Client: The target is a DUF5069 domain-containing protein from Nitrospirota: MAETARSLKLPRPQDQLAGCAWLPRFAEKARRFLDQQLPFIYRAAFGSRLGIDGAFLRHFSLTIDQFLAAVRRSVDDAALAKWFLAHPTVTSERIAEWNRRAALLGTKGHPGYLTRHLLKWVFYPKSVVTPVNSLFEAIEQDER

The starting design is a 64-residue minibinder: NFNLPKDFMRAVMKHLSEKNRQRVLRVLAKFAGEDPDQPVTDENIERVIESVSDEILADLLSLK

Structure prediction before any mutation:
């Protein structure tokens, strides 16, 4: 399996579904995970409580099992969005708060800073030639 | 899958190229108070991973 993240053509971290950043990317990662089509680093990090997937799930009080089940039964992103918005914990206020906080991940003083600052040559090698200040920027630049 | 920081770092280190294992070991060794230029061996990697706090490891693994 020689496919890279660029070959996967994942949604950008800031791309939105139901007005919510990360959601289209998380959904596509989930589809690839269920089809065993994620490269090792993506598969190992998928749904991990240590990364952005875990932060997303905790913010909305969802579990990885709930998310995977919803993705499995959703015929498209519109169906997934309907499922997401049906949860009492998923309000416009919580979505706005997520969008603000997630964009700050990896910036100085925020979670993920050490990954971006100290290990970007390892985890985001294609981002090293361009200044990036957040995990969203590092991911997007690395996946060009 | 890898929700425990030390287990996740172990899995990542096994997957990395030798050059990238060296880069990560150098960072971890500094947090562990050890020689950042020590040989890249399984024994050294394991000792350094065990010595670094879960909090620091989690912040080094905010991936993808």
């Amino acid at each position: 399996m020689a496919e890279t993240a660029r070959s996967l053509k994942l949604p950008r971290p800031q791309d939105q579904l139901a007005g919510c950043a990360w959601l289209p990317r998380f959904a596509e990662k989930a589809r690839r995970f269920l089809d065993q089509q994620l490269p090792f680093i993506y598969r190992a990090a998928f749904g991990s409580r240590l990364g952005i997937d875990g932060a997303f799930l905790r913010h909305f009080s969802l579990t990885i099992d709930q998310f995977l089940a919803a993705v499995r039964r959703s015929v498209d992103d519109a169906a997934l969005a309907k499922w997401f918005l049906a949860h009492p914990t998923v309000t416009s206020e919580r979505i706005a708060e997520w969008n603000r906080r997630a964009a700050l991940l990896g910036t100085k003083g925020h979670p993920g800073y050490l990954t971006r600052h100290l290990l970007k040559w390892v985890f985001y090698p294609k981002s090293v030639v361009t200044p990036v200040n957040s995990l969203f920027e590092a991911i997007e630049q690395d996946e060009r | 899958n890898f929700n425990l920081p030390k287990d996740f770092m172990r899995a990542v280190m096994k997957h990395l190229s030798e050059k990238n294992r060296q880069r990560v070991l150098r960072v971890l060794a500094k947090f562990a108070g050890e020689d950042p230029d020590q040989p890249v061996t399984d024994e050294n990697i394991e000792r350094v991973i065990e010595s670094v706090s879960d909090e620091i490891l989690a912040d080094l693994l905010s991936l993808k």

Where does it sit?

Consultant: It lies across a largely hydrophobic surface that includes target residues Phe40 to Leu50 and Gly112 to Tyr124. The binder meets it with its first two helices and both ends of its chain. All the structures and outcomes here are computed, and none has been checked by experiment. Each trial is compared with the parent, the best design so far.

Client: What does L61F do in the first trial?

Consultant: It underperforms in silico. In the binder's tail, Leu61 offers a backbone hydrogen bond to target Thr115. Phenylalanine keeps it and reaches target Leu50 and Phe123, but contacts with target Ile41, Arg49 and Tyr113 weaken or disappear elsewhere. The ring may fit only by shifting the binder.

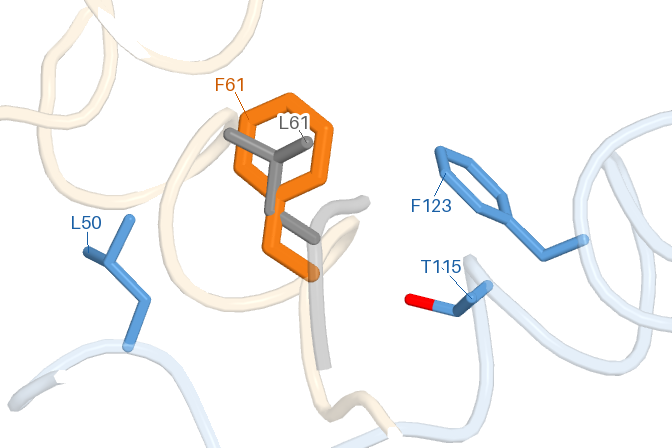
L61F, with the old side chain gray, the new one orange, and target Leu50, Thr115 and Phe123 blue. Only one of the repeated predictions is pictured each time, with dashes for its possible hydrogen bonds; some don't hold up in repeat predictions, and the text doesn't count them.

Client: What about F2Q, A58P and K64T together?

Consultant: They are predicted to be very harmful, leaving no reliable placement for the binder. In the parent, Phe2 rests against target Ala44, and Lys64 lies against target Ile41, Tyr42 and Tyr124 while forming a salt bridge with Asp142. Proline could also distort the binder's fourth helix, but the blame cannot be divided.

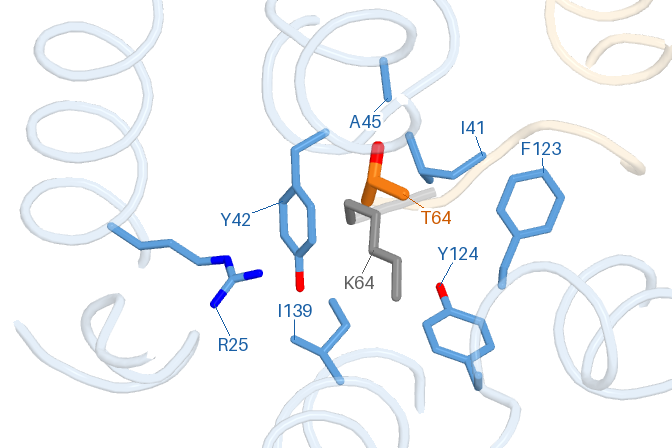
K64T, with target residues including Ile41, Tyr42 and Tyr124.

Client: And V24F, in the second helix?

Consultant: It underperforms the parent in silico. Binder Val24 touches target Val122, whereas phenylalanine reaches Leu119 and Trp121 instead. Binder Leu16, Asn20 and Arg23 lose Val122 too, so the larger side chain probably breaks up a snug cluster around it.

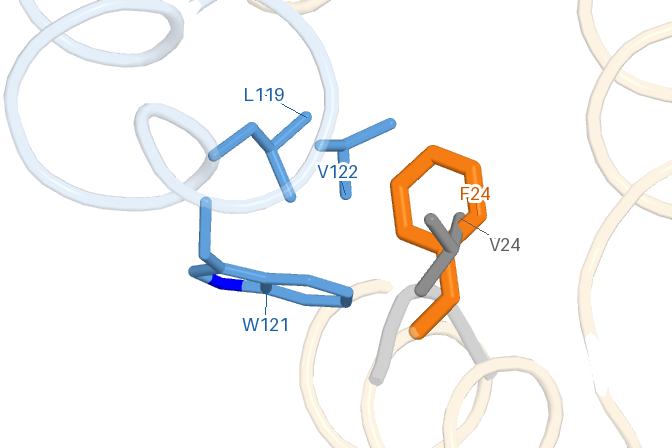
V24F, with target Leu119, Trp121 and Val122.

Client: How does F8H fare?

Consultant: The prediction is that it is harmful. Phe8, in the binder's first helix, covers target Ala44, Ala45 and Leu50, and histidine retains only Ala45. A polar ring may be a poor match for this nonpolar patch.

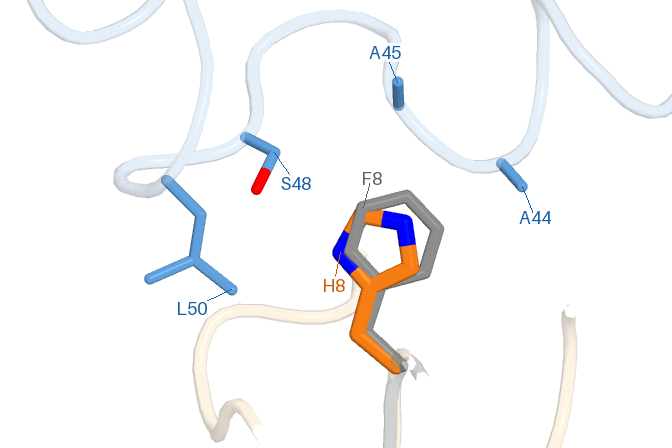
F8H, with target Ala44, Ala45, Ser48 and Leu50.

Client: Suppose we combine P5S, V12Q and I56L.

Consultant: That underperforms badly in silico, with no dependable bound arrangement. The parent's Pro5 touches target Leu50, its Val12 touches Ile41 and Phe123, and its Ile56 only grazes Leu114. Making two hydrophobic contacts polar is a plausible cause, though no substitution is isolated.

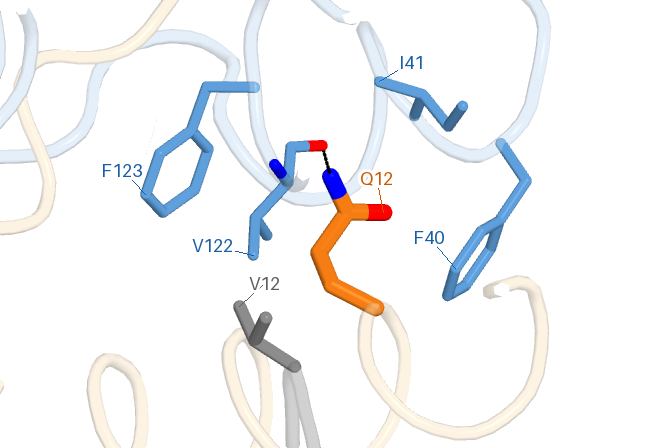
V12Q, with target Phe40, Ile41, Val122 and Phe123.

Client: What happens with S62F, in the tail?

Consultant: It outperforms the parent by a wide margin in silico and is carried forward. Binder Ser62 contributes backbone hydrogen bonds to target Thr115 and Tyr124. Phenylalanine preserves both and settles among target Gly51, Ile52, Pro111, Gly112 and Leu135. It appears to fill a hydrophobic pocket that serine leaves empty, without disturbing the backbone's anchoring.

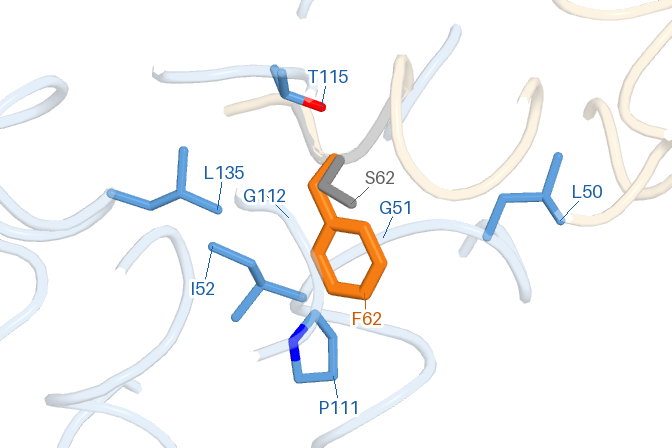
S62F, with target residues including Gly51, Ile52, Pro111, Gly112 and Leu135.

Client: With that parent, what does V12M do?

Consultant: This substitution is predicted to be harmful. Binder Val12 now touches target Phe123. Methionine adds target Ile41, but binder His15 loses that same residue, so the longer chain may simply displace a neighbor.

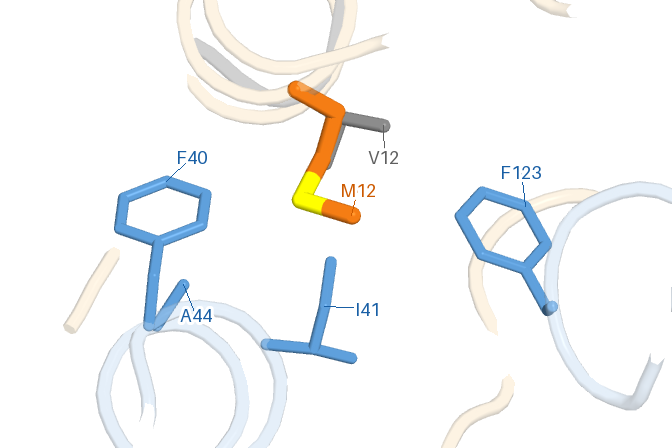
V12M, with target Phe40, Ile41, Ala44 and Phe123.

Client: And N1G, at the start of the chain?

Consultant: It is predicted to be harmless, with no real gain, so the parent stays. Binder Asn1 only brushes the target. With glycine, the binder's first two residues form backbone hydrogen bonds with target Phe46 and Ala44, which seem to add little at this loose end.

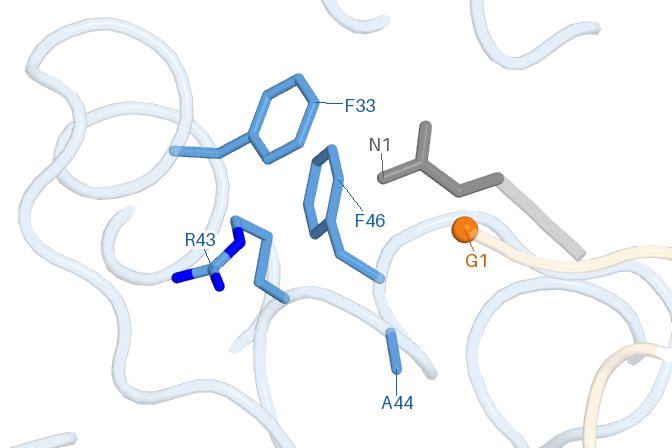
N1G, with target Phe33, Arg43, Ala44 and Phe46.

Client: How about I56M, F62Y and K64L?

Consultant: The trio underperforms in silico. Binder Met56 gains target Leu114, and Tyr62 keeps the pocket contacts while adding Leu105. Leu64, however, gives up the salt bridge to target Asp142 and the hydrogen bond to Phe123. Burying tyrosine's hydroxyl could also be costly, but these effects cannot be separated.

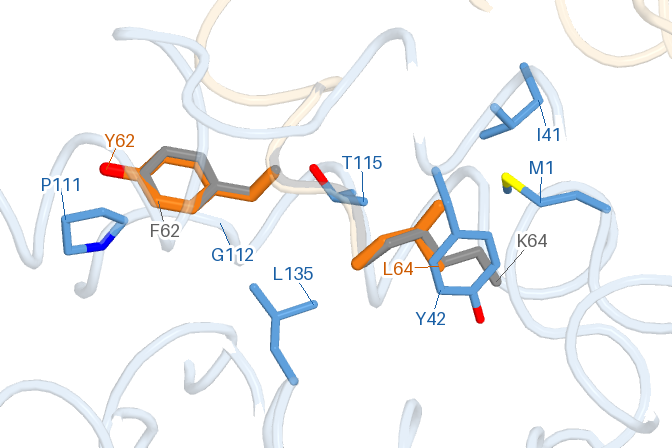
F62Y and K64L, with target residues including Ile41, Tyr42, Pro111 and Leu135.

Client: What is the effect of F31E?

Consultant: It is predicted to be severely harmful. Phe31, in the binder's second helix, lies against target Leu114 and Leu118, while glutamate scarcely reaches Leu118. The tail also loses hydrogen bonds to target Thr115 and Tyr124. A charge is probably a poor replacement for a ring covering two leucines.

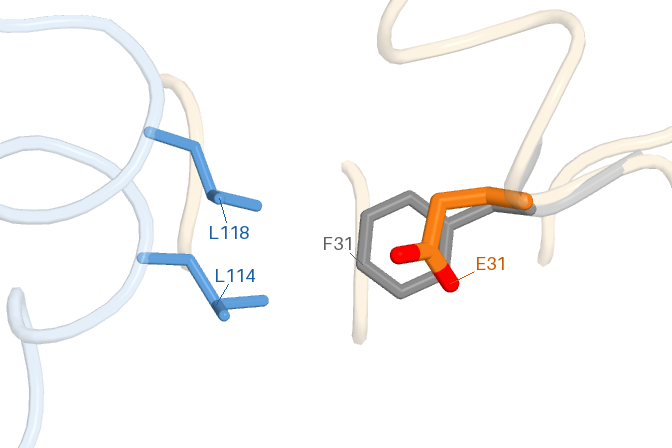
F31E, with target Leu114 and Leu118.

Client: And A11K, in the first helix?

Consultant: In silico, it underperforms. Binder Ala11 only skims target Phe40. Lysine makes fuller contact, but binder His15 loses target Ile41, Phe31 loses Leu114, and Lys64 loses its bond to Arg25. The long side chain may nudge the binder out of position.

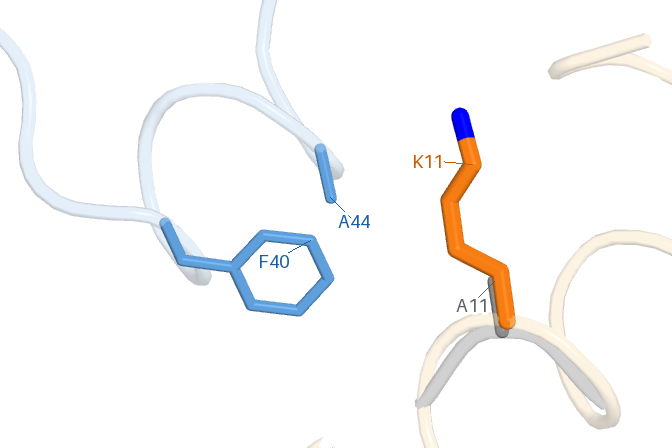
A11K, with target Phe40 and Ala44.

Client: What does K64W do?

Consultant: It comes out as harmless in the predictions, roughly level with the parent, and is not kept. Tryptophan loses binder Lys64's salt bridge to target Asp142 and several hydrogen bonds, yet lies against target Ile41, Tyr42, Phe123 and Tyr124. Aromatic contact may compensate, so the salt bridge looks dispensable.

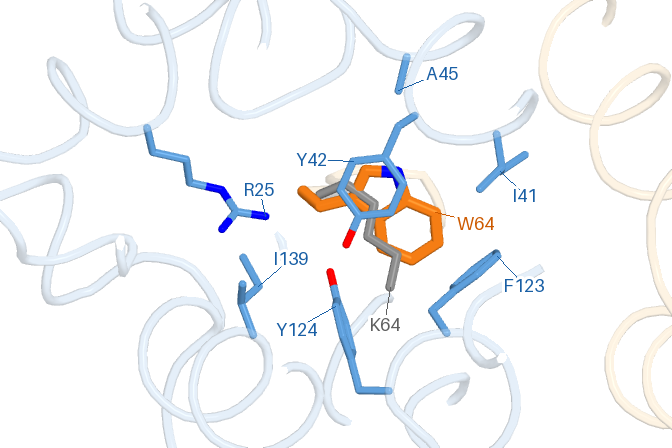
K64W, with target residues including Ile41, Tyr42, Phe123 and Tyr124.

Client: What about N1E?

Consultant: That is predicted to be harmful. Binder Asn1's faint contacts give way to a glutamate with no lasting hold on the target, and binder Lys64 loses its hydrogen bond to target Tyr124. The contacts offer no clear explanation.

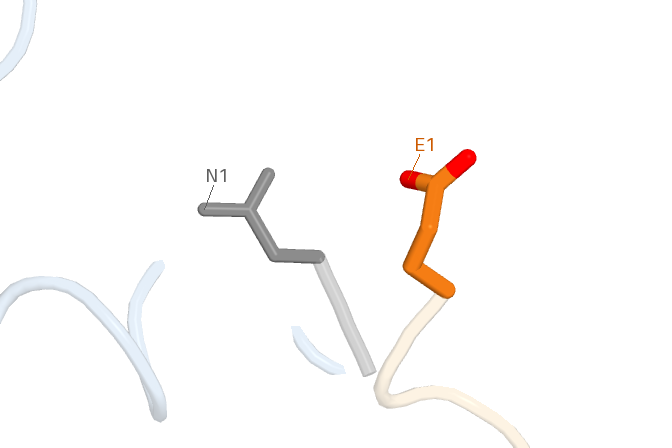
N1E, with the old binder laid onto the new pose and no target residue near enough to draw.

Client: How does N20Y compare?

Consultant: It underperforms heavily in silico. Asn20, in the binder's second helix, touches target Val122. Tyrosine adds Trp121, but distant binder Lys64 loses hydrogen bonds to target Arg25 and Tyr124. As at position 24, bulk beside Val122 may unsettle the wider fit.

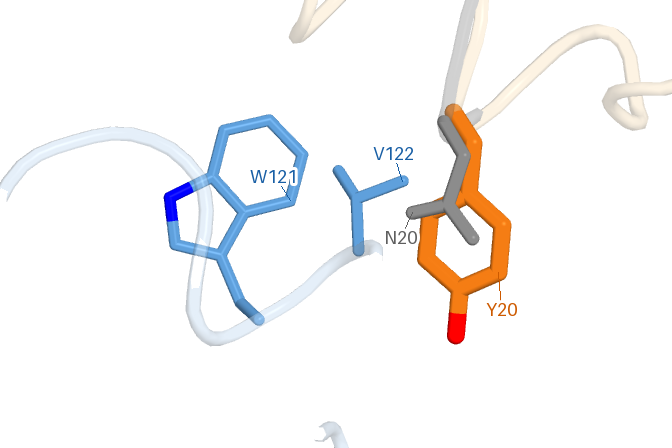
N20Y, with target Trp121 and Val122.

Client: And N20D?

Consultant: It is predicted to be helpful, giving a new parent. Aspartate is close to asparagine in size and keeps target Val122, while binder Val12 and Leu63 gain target Ile41. No new salt bridge appears. The charge might steady the binder's own helix, but that is conjecture.

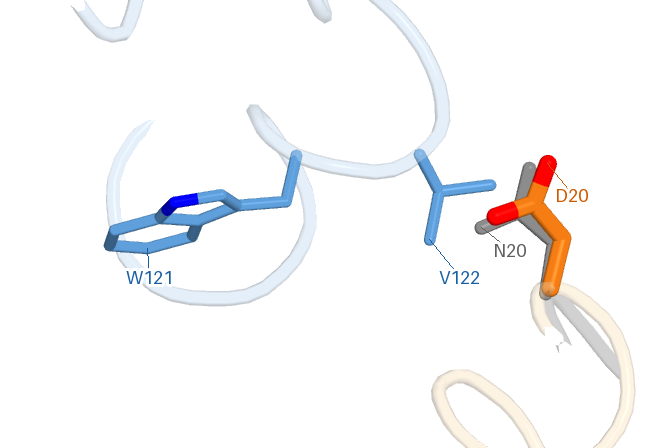
N20D, with target Trp121 and Val122.

Client: What follows from V24D, L63F and K64V?

Consultant: Together they are predicted to be highly harmful, and no trustworthy complex emerges. They put a charge where binder Val24 meets target Val122, enlarge Leu63 beside target Ile41 and Phe123, and remove Lys64's long side chain. Any of these could contribute.

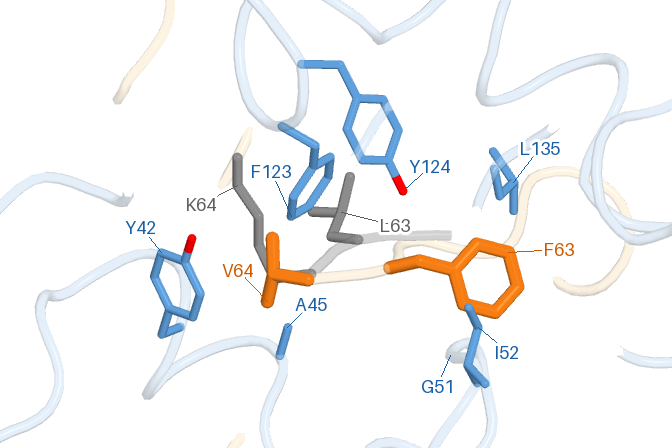
K64V and L63F, with target residues including Tyr42, Ala45, Phe123 and Tyr124.

Client: And F2L with F62L and L63Y?

Consultant: This set underperforms sharply in silico. Binder Leu2 keeps target Ala44 but loses the backbone bond to Ser48. Leu62 touches the same pocket residues, perhaps filling the space less well. Tyr63 gains hydrogen bonds to target Ile41 and Tyr124, while binder positions 62 and 64 lose theirs to Tyr124. The tail seems to rearrange, with no single cause established.

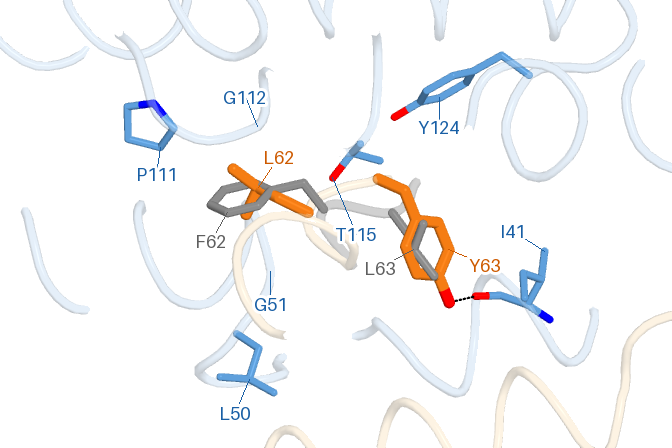
F62L and L63Y, with target residues including Ile41, Pro111, Thr115 and Tyr124.

Client: What about F2Y, F8A and E50N?

Consultant: The combination outperforms the parent in silico and replaces it. Binder Tyr2 keeps phenylalanine's contacts and adds a backbone hydrogen bond with target Ala44. Ala8 gives up nearly all of Phe8's contacts, and binder position 50 stays clear of the target. Binder Ala11 gains target Phe40 and Phe62 fits more closely against Thr115, though several Ile41 contacts vanish. No one substitution earns the credit, but Phe8 is not essential in this setting, so histidine's earlier cost may reflect its polarity more than lost contacts.

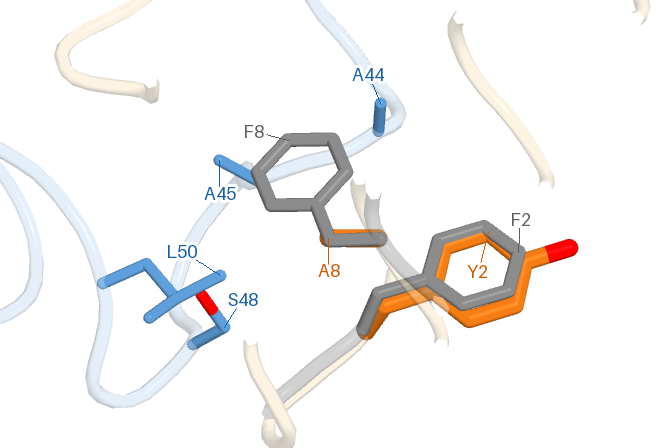
F2Y and F8A, with target Ala44, Ala45, Ser48 and Leu50.

Client: How does V27I fare?

Consultant: It is predicted to be harmless but no improvement, and the parent stands. Either side chain in the binder's second helix touches target Leu118 and Leu119. Binder Arg23 loses target Val122, apparently at little cost.

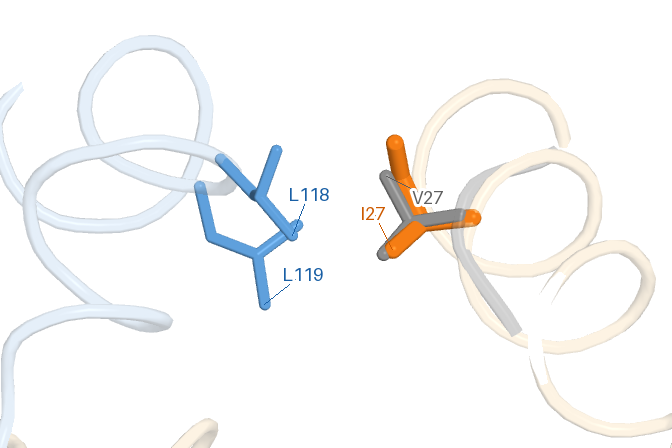
V27I, with target Leu118 and Leu119.

Client: Which design is best overall?

Consultant: The one carrying S62F, N20D, F2Y, F8A and E50N. It far outperforms the start in silico, and its interface is predicted with confidence. Its sequence is: NYNLPKDAMRAVMKHLSEKDRQRVLRVLAKFAGEDPDQPVTDENIERVINSVSDEILADLLFLK

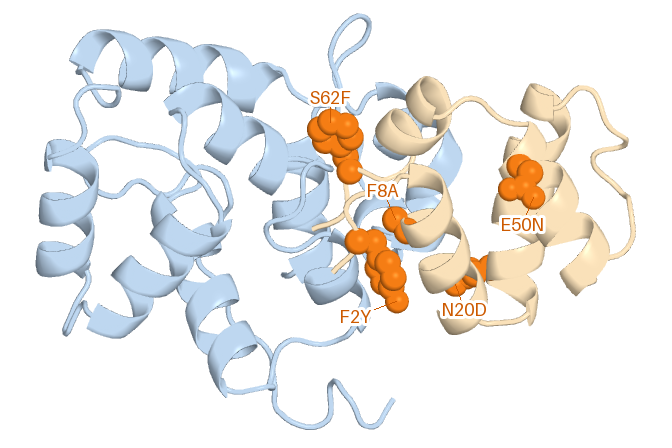
The whole final complex, with the target pale blue, the binder pale orange, and side chains that differ from the start as orange spheres.

Client: So what does this target want from a binder?

Consultant: The predictions favor phenylalanine at binder position 62, in the pocket lined by target Gly51, Ile52, Pro111, Gly112 and Leu135, with the backbone of binder residues 59 to 62 hydrogen-bonded to target Thr115. They favor a hydrophobic second helix face: Phe31 against target Leu114 and Leu118, valine or isoleucine at 27, and compact Val24 and Asp20 around target Val122. Binder position 64 accepts lysine or tryptophan beside target Tyr42 and Tyr124, and the better designs keep an aromatic residue at 2 against target Ala44.

They disfavor glutamate at binder positions 1 and 31, histidine at 8, and the bulkier residues tried at 11, 12, 20, 24 and 61. Each of those bulkier residues gains a local contact while others are lost, so added size looks worthwhile mainly where a pocket has room for it.